Designing a minibinder for orotate phosphoribosyltransferase

The starting design is a 91-residue helical minibinder against bacterial orotate phosphoribosyltransferase, an enzyme of pyrimidine synthesis. All structures and effects described here come from computation, and none was measured experimentally.

Target: MLMLEREKLARLIKKRSLKVADEPVFKLSSGKLSRYYVDLKQITFDPEGDYLIGKAMYELVKEFNPDACGGLTLGADPIAYAIAFVSLMDSNPIKPFVVRKEPKGHGMKRQIEGLLNPGERVAVLEDVVTTGSSALKAVKACREYGLEVIGVFAVVDREEGGRENIEKEGIPLYSLFKLSELL

Starting design: SKEDEEKIKELEKKRKAPEGIIQTLDGKMLPYLIKYRRTRKIYRALGGKSKAAEKLMKKLQKKIDELKEISKPYLKQYREYDDAIDELRAR

The two are predicted to dock like this:
Amino acid sequence: MLMLEREKLARLIKKRSLKVADEPVFKLSSGKLSRYYVDLKQITFDPEGDYLIGKAMYELVKEFNPDACGGLTLGADPIAYAIAFVSLMDSNPIKPFVVRKEPKGHGMKRQIEGLLNPGERVAVLEDVVTTGSSALKAVKACREYGLEVIGVFAVVDREEGGRENIEKEGIPLYSLFKLSELL
Amino acid sequence: SKEDEEKIKELEKKRKAPEGIIQTLDGKMLPYLIKYRRTRKIYRALGGKSKAAEKLMKKLQKKIDELKEISKPYLKQYREYDDAIDELRAR
Repeated sequence: MLMLEREKLARLIKKRSLKVADEPVFKLSSGKLSRYYVDLKQITFDPEGDYLIGKAMYELVKEFNPDACGGLTLGADPIAYAIAFVSLMDSNPIKPFVVRKEPKGHGMKRQIEGLLNPGERVAVLEDVVTTGSSALKAVKACREYGLEVIGVFAVVDREEGGRENIEKEGIPLYSLFKLSELL
Repeated sequence: SKEDEEKIKELEKKRKAPEGIIQTLDGKMLPYLIKYRRTRKIYRALGGKSKAAEKLMKKLQKKIDELKEISKPYLKQYREYDDAIDELRAR
């Protein structure tokens, strides 16, 4: 991603998606309190914002030639479809998919919504990585479906242990931004 | 207010100078980025075991980092104009 494009995207995230408090008042999923609240849905549920995020994320994932991109619902869903549209316009179609929070019916195989075949290579998406538990849930579902997970790709890494947890499972984490870069 | 809108327009005009310089530096950086990505694809295809590809990636990364370093004062100016505009719009 070029420097000016990156700067404009960082500003958009800071302006719409980041709240900073003087004291640690935001409760994270880890149970810790933080001065920083990050909600990417303020961008990804906007047509222009979702396009800009999707374009940046497409440029990141396309280097790995995935067959599909998706993640645990809901944060990843707008990003997966924005990548799908951008990839089509670039004549390099990448299919979207959605990982349900709970399997539909029996087993983990019914947890994935998408037009995927076993053996396909997939990029697992996140909007924000905190502990990595959501990403790892999606990875588990993909692997049980017979997919090859090439990595986890996030818009923001909060630097709250998620990278370490994901990489401990032998999976690389790529992110557009670290939270420290947005402060 | 009308005064705040006029100030915002003036700041947007001033922001164009560092923006143009960053765009020029991005244009110089782009060929190095393309070659880096191409080399990284080869490196990965060889299982991360090509010393030639690794050496080239390091050389290209050094050139990219040099251009990023040159850009820092202009990125700072760009951010300062952005911050001033945001403050006026928050009134």

The binder rests two helices against the target. From the first, Ile22, Asp26, Met29 and Leu30 cover the target's hydrophobic Leu2, Met3 and Leu4, while Arg37, Arg40, Lys41 and Arg44 gather around its Glu63 and Phe64. From the second, Tyr78, Arg79, Asp82 and Asp86 meet the stretch of target helix bearing Leu4, Glu7, Arg11 and Lys15. Every edit is to the binder, and the starting design is the first running best.

1. Would one anticipate the variant with arginine 15 to lysine and tyrosine 36 to leucine to bind less well than the running best? Prediction: No; one would anticipate better binding. Both positions are in the first helix. Arg15 lies near the target's likewise positive Arg11, whereas lysine makes no steady target contact, and neither does either residue at 36. Binder Arg44 gains a salt bridge to target Glu63. Reduced repulsion may help, but neither edit is tested alone. Both are carried forward.

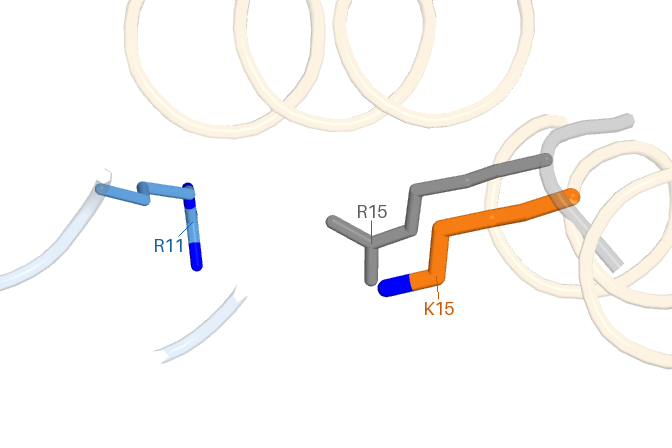
Arginine 15 to lysine beside target Arg11, with the old side chain gray, the new one orange and the target's residues blue. These views use one predicted model apiece and draw its polar contacts as dashes; the text goes by what most predictions agree on, which may be fewer bonds.

2. I need a binder at least as good as the running best. Does aspartate 86 to lysine clear that bar? Prediction: Yes, it roughly matches it. Late in the second helix, salt bridges to target Arg11 and Lys15 give way to a like charge near Arg11. Binder Asp83 now pairs with Arg11, which may compensate. The running best stays.

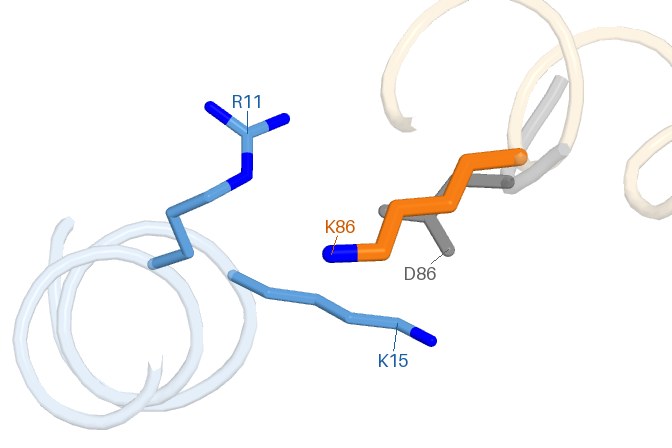
Aspartate 86 to lysine, with target Arg11 and Lys15.

3. Would aspartate 26 to glutamate, together with arginine 37 to methionine, change how the binder holds the target? Prediction: Yes, it would bind far more weakly. Glu26 keeps aspartate's hydrogen bonds to the backbone of target Met3 and Leu4, and Met37 lies against target Glu63 as arginine does. However, binder Met29 and Leu30 lose target Leu2, and binder Glu19 loses its salt bridge to target Lys8. This variant cannot apportion the blame, and both edits are dropped.

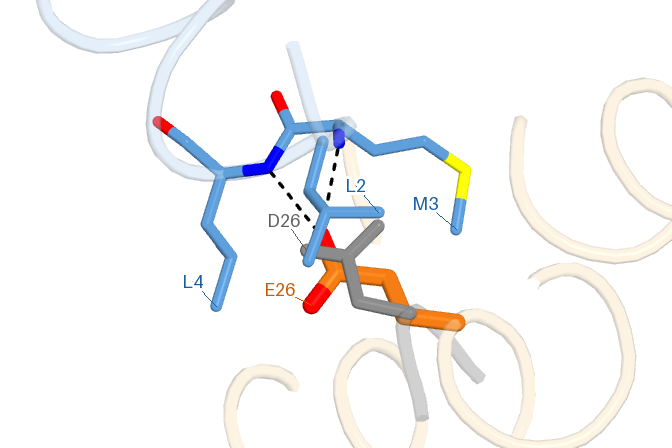
Aspartate 26 to glutamate, with target Leu2, Met3 and Leu4.

4. Would one anticipate the arginine 79 to tryptophan variant to bind less well than the running best? Prediction: Yes, much weaker binding is anticipated. Arg79, in the second helix, forms a salt bridge with target Glu7, despite lying near target Lys14. With tryptophan, the complex cannot be modelled reliably. A bulky, neutral ring probably suits this charged surface poorly. Arginine stays.

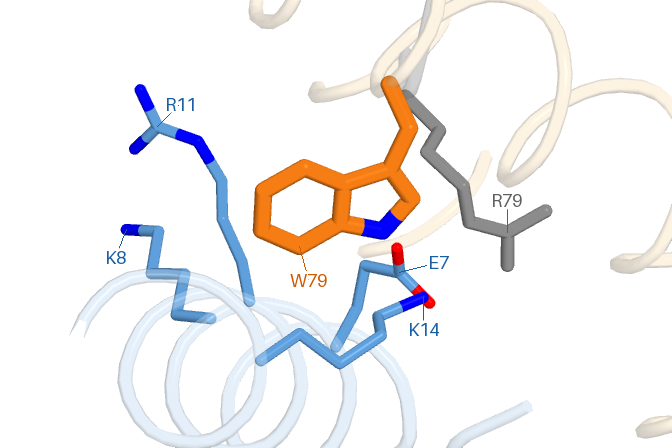
Arginine 79 to tryptophan, laid onto the earlier design's pose, with target Glu7, Lys8, Arg11 and Lys14.

5. If I need binding at least as good as the running best's, does arginine 37 to isoleucine qualify? Prediction: Yes, it is about level. Both side chains rest against target Glu63, suggesting that a positive charge is dispensable here. The running best is unchanged.

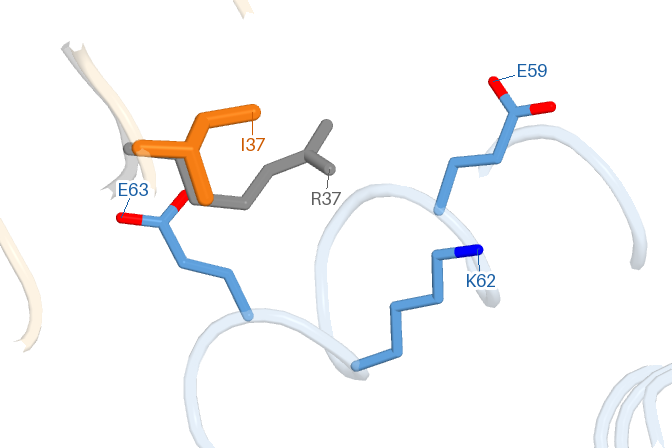
Arginine 37 to isoleucine, with target Glu59, Lys62 and Glu63.

6. Would leucine 30 to methionine plus arginine 79 to histidine leave the binder binding any differently? Prediction: Yes, far more weakly. Met30 preserves the contact with target Leu2. His79 hydrogen-bonds to target Glu7 and Arg11 but gives up the Glu7 salt bridge. Losing that charge pair would fit the tryptophan result, although methionine may contribute too. Neither edit is kept.

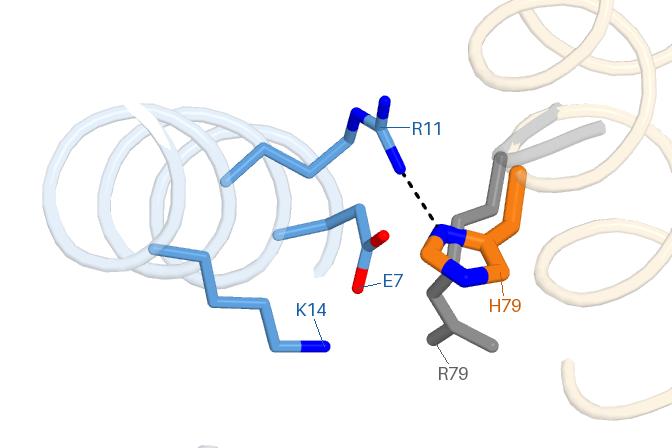
Arginine 79 to histidine, with target Glu7, Arg11 and Lys14.

7. Would one anticipate aspartate 26 to glutamate, on its own, to bind less well than the running best? Prediction: Yes, weaker binding is anticipated. The hydrogen bonds to the backbone of target Met3 and Leu4 survive, but binder Glu19 loses target Leu4 and Lys8, and binder Met29 loses target Leu2. The extra methylene may displace the first helix. The drop is smaller than in variant 3, suggesting that Met37 adds a cost there. Aspartate stays.

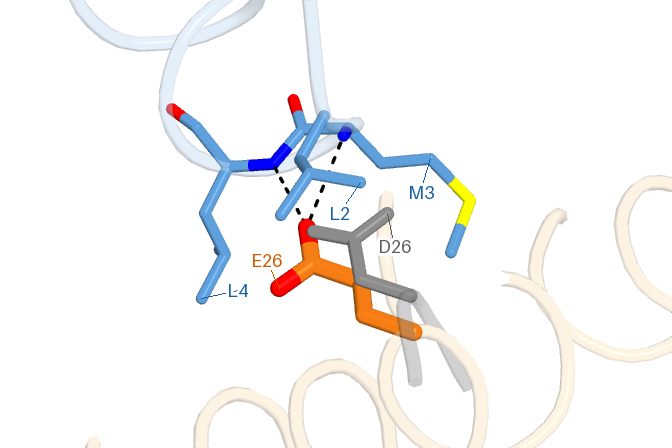
Aspartate 26 to glutamate, with target Leu2, Met3 and Leu4.

8. I need to match or beat the running best. Does aspartate 26 to tyrosine do so? Prediction: No, it falls far short. No dependable bound arrangement emerges. Aspartate's compact carboxylate suits the exposed backbone NH groups at the start of a target helix, and a large ring probably cannot take its place. The edit is dropped.

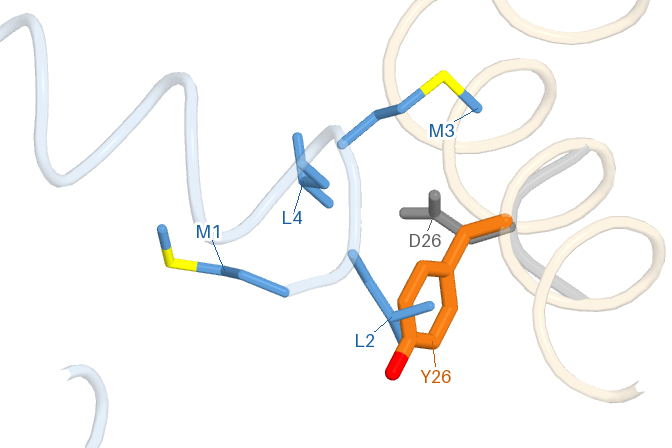
Aspartate 26 to tyrosine, laid onto the earlier design's pose, with target Met1, Leu2, Met3 and Leu4.

9. Would tyrosine 78 to glutamine make any difference to binding? Prediction: Yes, binding would be much weaker. From the second helix, tyrosine lies across target Leu4 and Glu7, while glutamine only grazes Leu4. Binder Arg44 also trades its salt bridge with target Glu63 for a backbone hydrogen bond. The ring's broad surface seems to matter, and tyrosine stays.

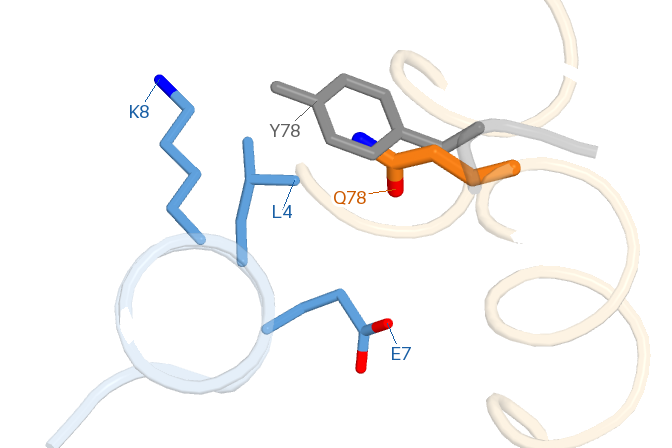
Tyrosine 78 to glutamine, with target Leu4, Glu7 and Lys8.

10. Would one anticipate the leucine 33 to phenylalanine variant to bind less well than the running best? Prediction: Yes, weaker binding is anticipated. Leu33, in the first helix, hardly reaches target Leu2. Phenylalanine makes full contact, but binder Leu30 loses Leu2, and binder Lys41 and Arg44 lose their packing and salt bridge, respectively, with target Glu63. The ring may gain its contact at its neighbors' expense. Leucine stays.

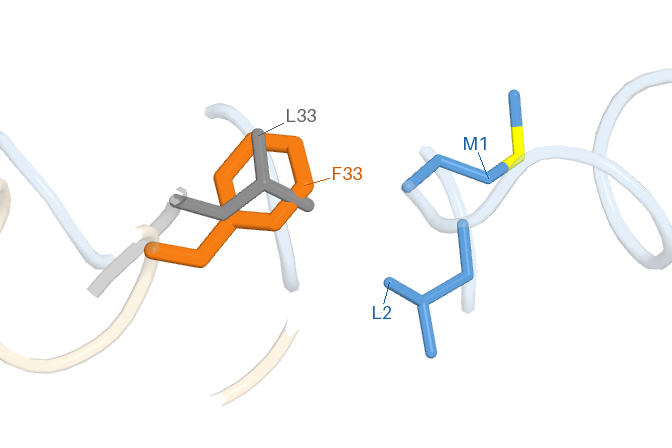
Leucine 33 to phenylalanine, with target Met1 and Leu2.

11. My bar is the running best. Does glutamate 19 to tyrosine with aspartate 26 to valine clear it? Prediction: No, it falls far short. The edits remove the carboxylates that engage target Lys8 and the backbone of Met3 and Leu4, and the binder's placement becomes uncertain. Earlier results make position 26 a suspect, but either edit could be responsible. Both are discarded.

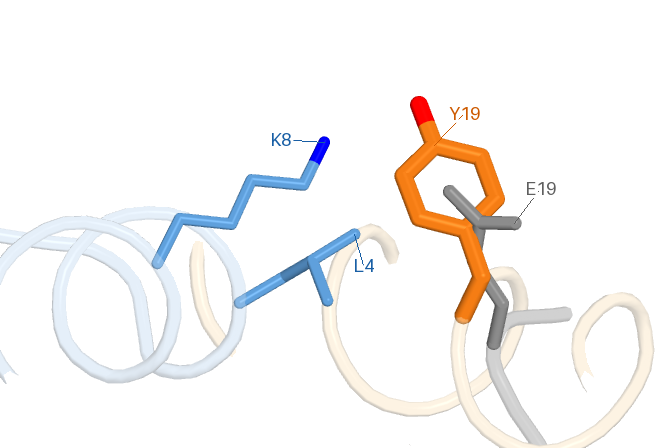
Glutamate 19 to tyrosine, laid onto the earlier design's pose, with target Leu4 and Lys8.

12. Would isoleucine 22 to leucine and aspartate 82 to glutamate together alter binding? Prediction: No, it would be essentially the same. Ile22 nestles against target Met3 and Leu4, whereas leucine just brushes Leu4. Glu82 retains the salt bridge to target Arg11, and binder Asp83 joins in. A loss and a gain may cancel, or both may be minor. Neither edit is adopted.

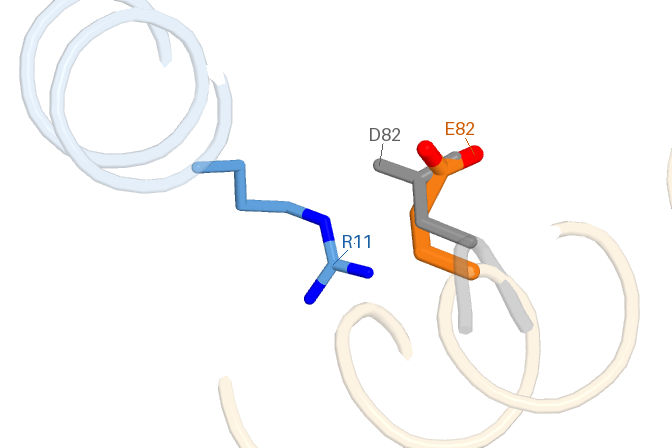
Aspartate 82 to glutamate, with target Arg11.

13. Would one anticipate the aspartate 82 to arginine variant to bind less well than the running best? Prediction: Yes, weaker binding is anticipated. Arginine finds a salt bridge to target Glu7, but forfeits the one to Arg11 and puts positive charge near target Arg11 and Lys14. This position appears to prefer an acid, so aspartate stays.

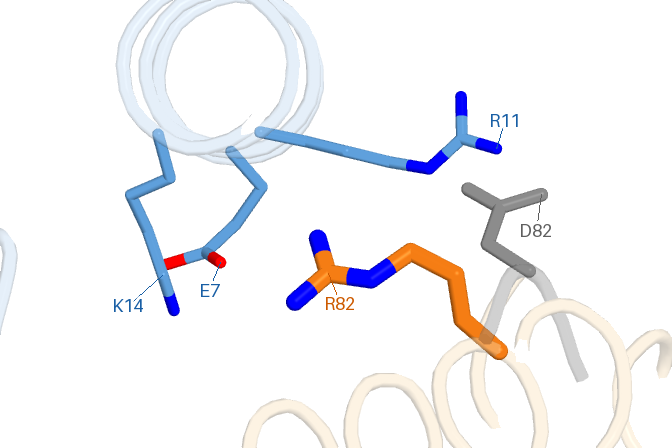
Aspartate 82 to arginine, with target Glu7, Arg11 and Lys14.

14. I need binding no weaker than the running best's. Does isoleucine 22 to valine deliver it? Prediction: No, it falls short. Valine, a carbon smaller, keeps target Leu4 but loses Met3. Less hydrophobic coverage is a plausible cause, though leucine also loses Met3 in variant 12, where Glu82 might mask the cost. Isoleucine stays.

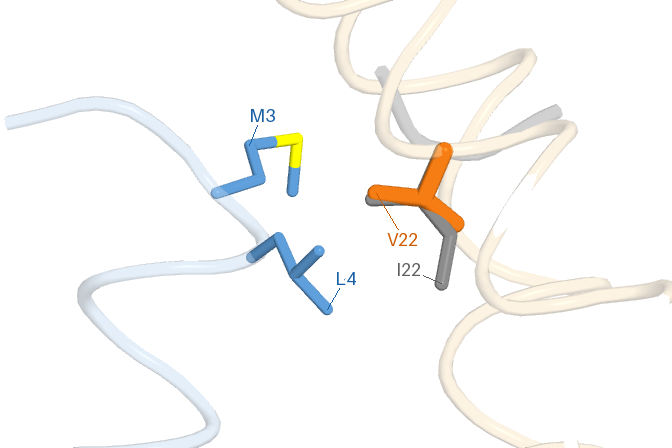
Isoleucine 22 to valine, with target Met3 and Leu4.

15. Would arginine 44 to glutamate with lysine 68 to valine leave the binder binding any differently? Prediction: Yes, more weakly. Arg44 pairs with target Glu63 and leans on Phe64, while glutamate holds no lasting contact. Val68, in the second helix, touches target Met3 as lysine does. The charge reversal is the likelier cause, but it is not isolated. Neither edit is kept.

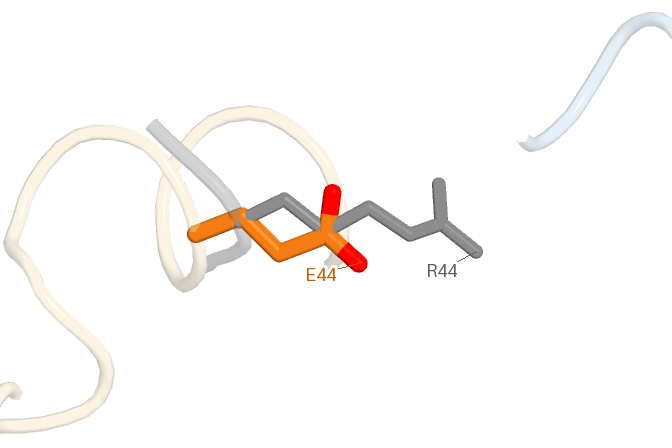
Arginine 44 to glutamate, with the old binder laid onto the new pose and no target residue near enough to draw.

16. Would one anticipate the lysine 41 to glutamine variant to bind less well than the running best? Prediction: No; one would anticipate better binding. Lys41, in the first helix, rests on target Glu63 without forming a salt bridge. Glutamine keeps that contact and adds a hydrogen bond to the Glu63 backbone, which probably explains the gain. The edit is carried forward.

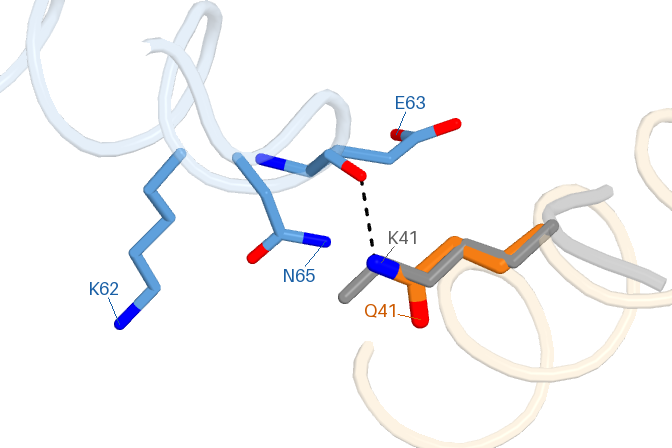
Lysine 41 to glutamine, with target Lys62, Glu63 and Asn65.

The best design overall combines arginine 15 to lysine, tyrosine 36 to leucine and lysine 41 to glutamine. It is predicted to bind far better than the starting design, with a confidently modelled interface.

Final design: SKEDEEKIKELEKKKKAPEGIIQTLDGKMLPYLIKLRRTRQIYRALGGKSKAAEKLMKKLQKKIDELKEISKPYLKQYREYDDAIDELRAR

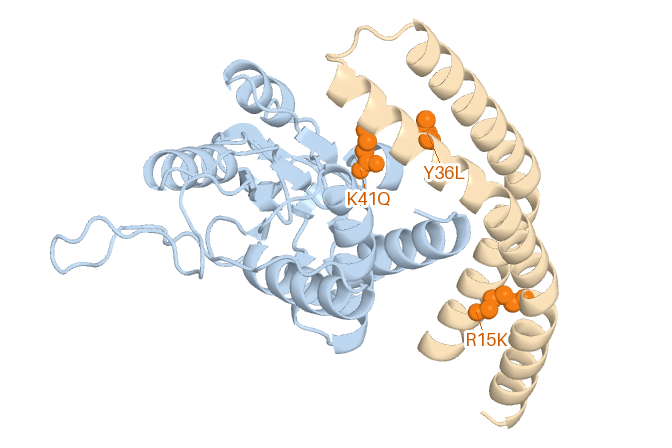
The whole final complex, with the target pale blue, the binder pale orange and side chains that differ from the start as orange spheres.

Around the target's Leu2, Met3 and Leu4, the predictions favor a close fit: a short aspartate at binder position 26 to meet the backbone, isoleucine over valine at 22, and tyrosine's ring at 78. They disfavor longer or bulkier residues at 26 and phenylalanine at 33.

On the charged surface, they favor arginine at binder position 79 for target Glu7 and an acid at 82 for target Arg11, and count against tryptophan at 79 or arginine at 82. Near target Glu63, they favor glutamine at 41 and, less certainly, arginine at 44. Lysine at 15 and leucine at 36 are supported only as a pair, while positions 37 and 86 tolerate the single edits tried there.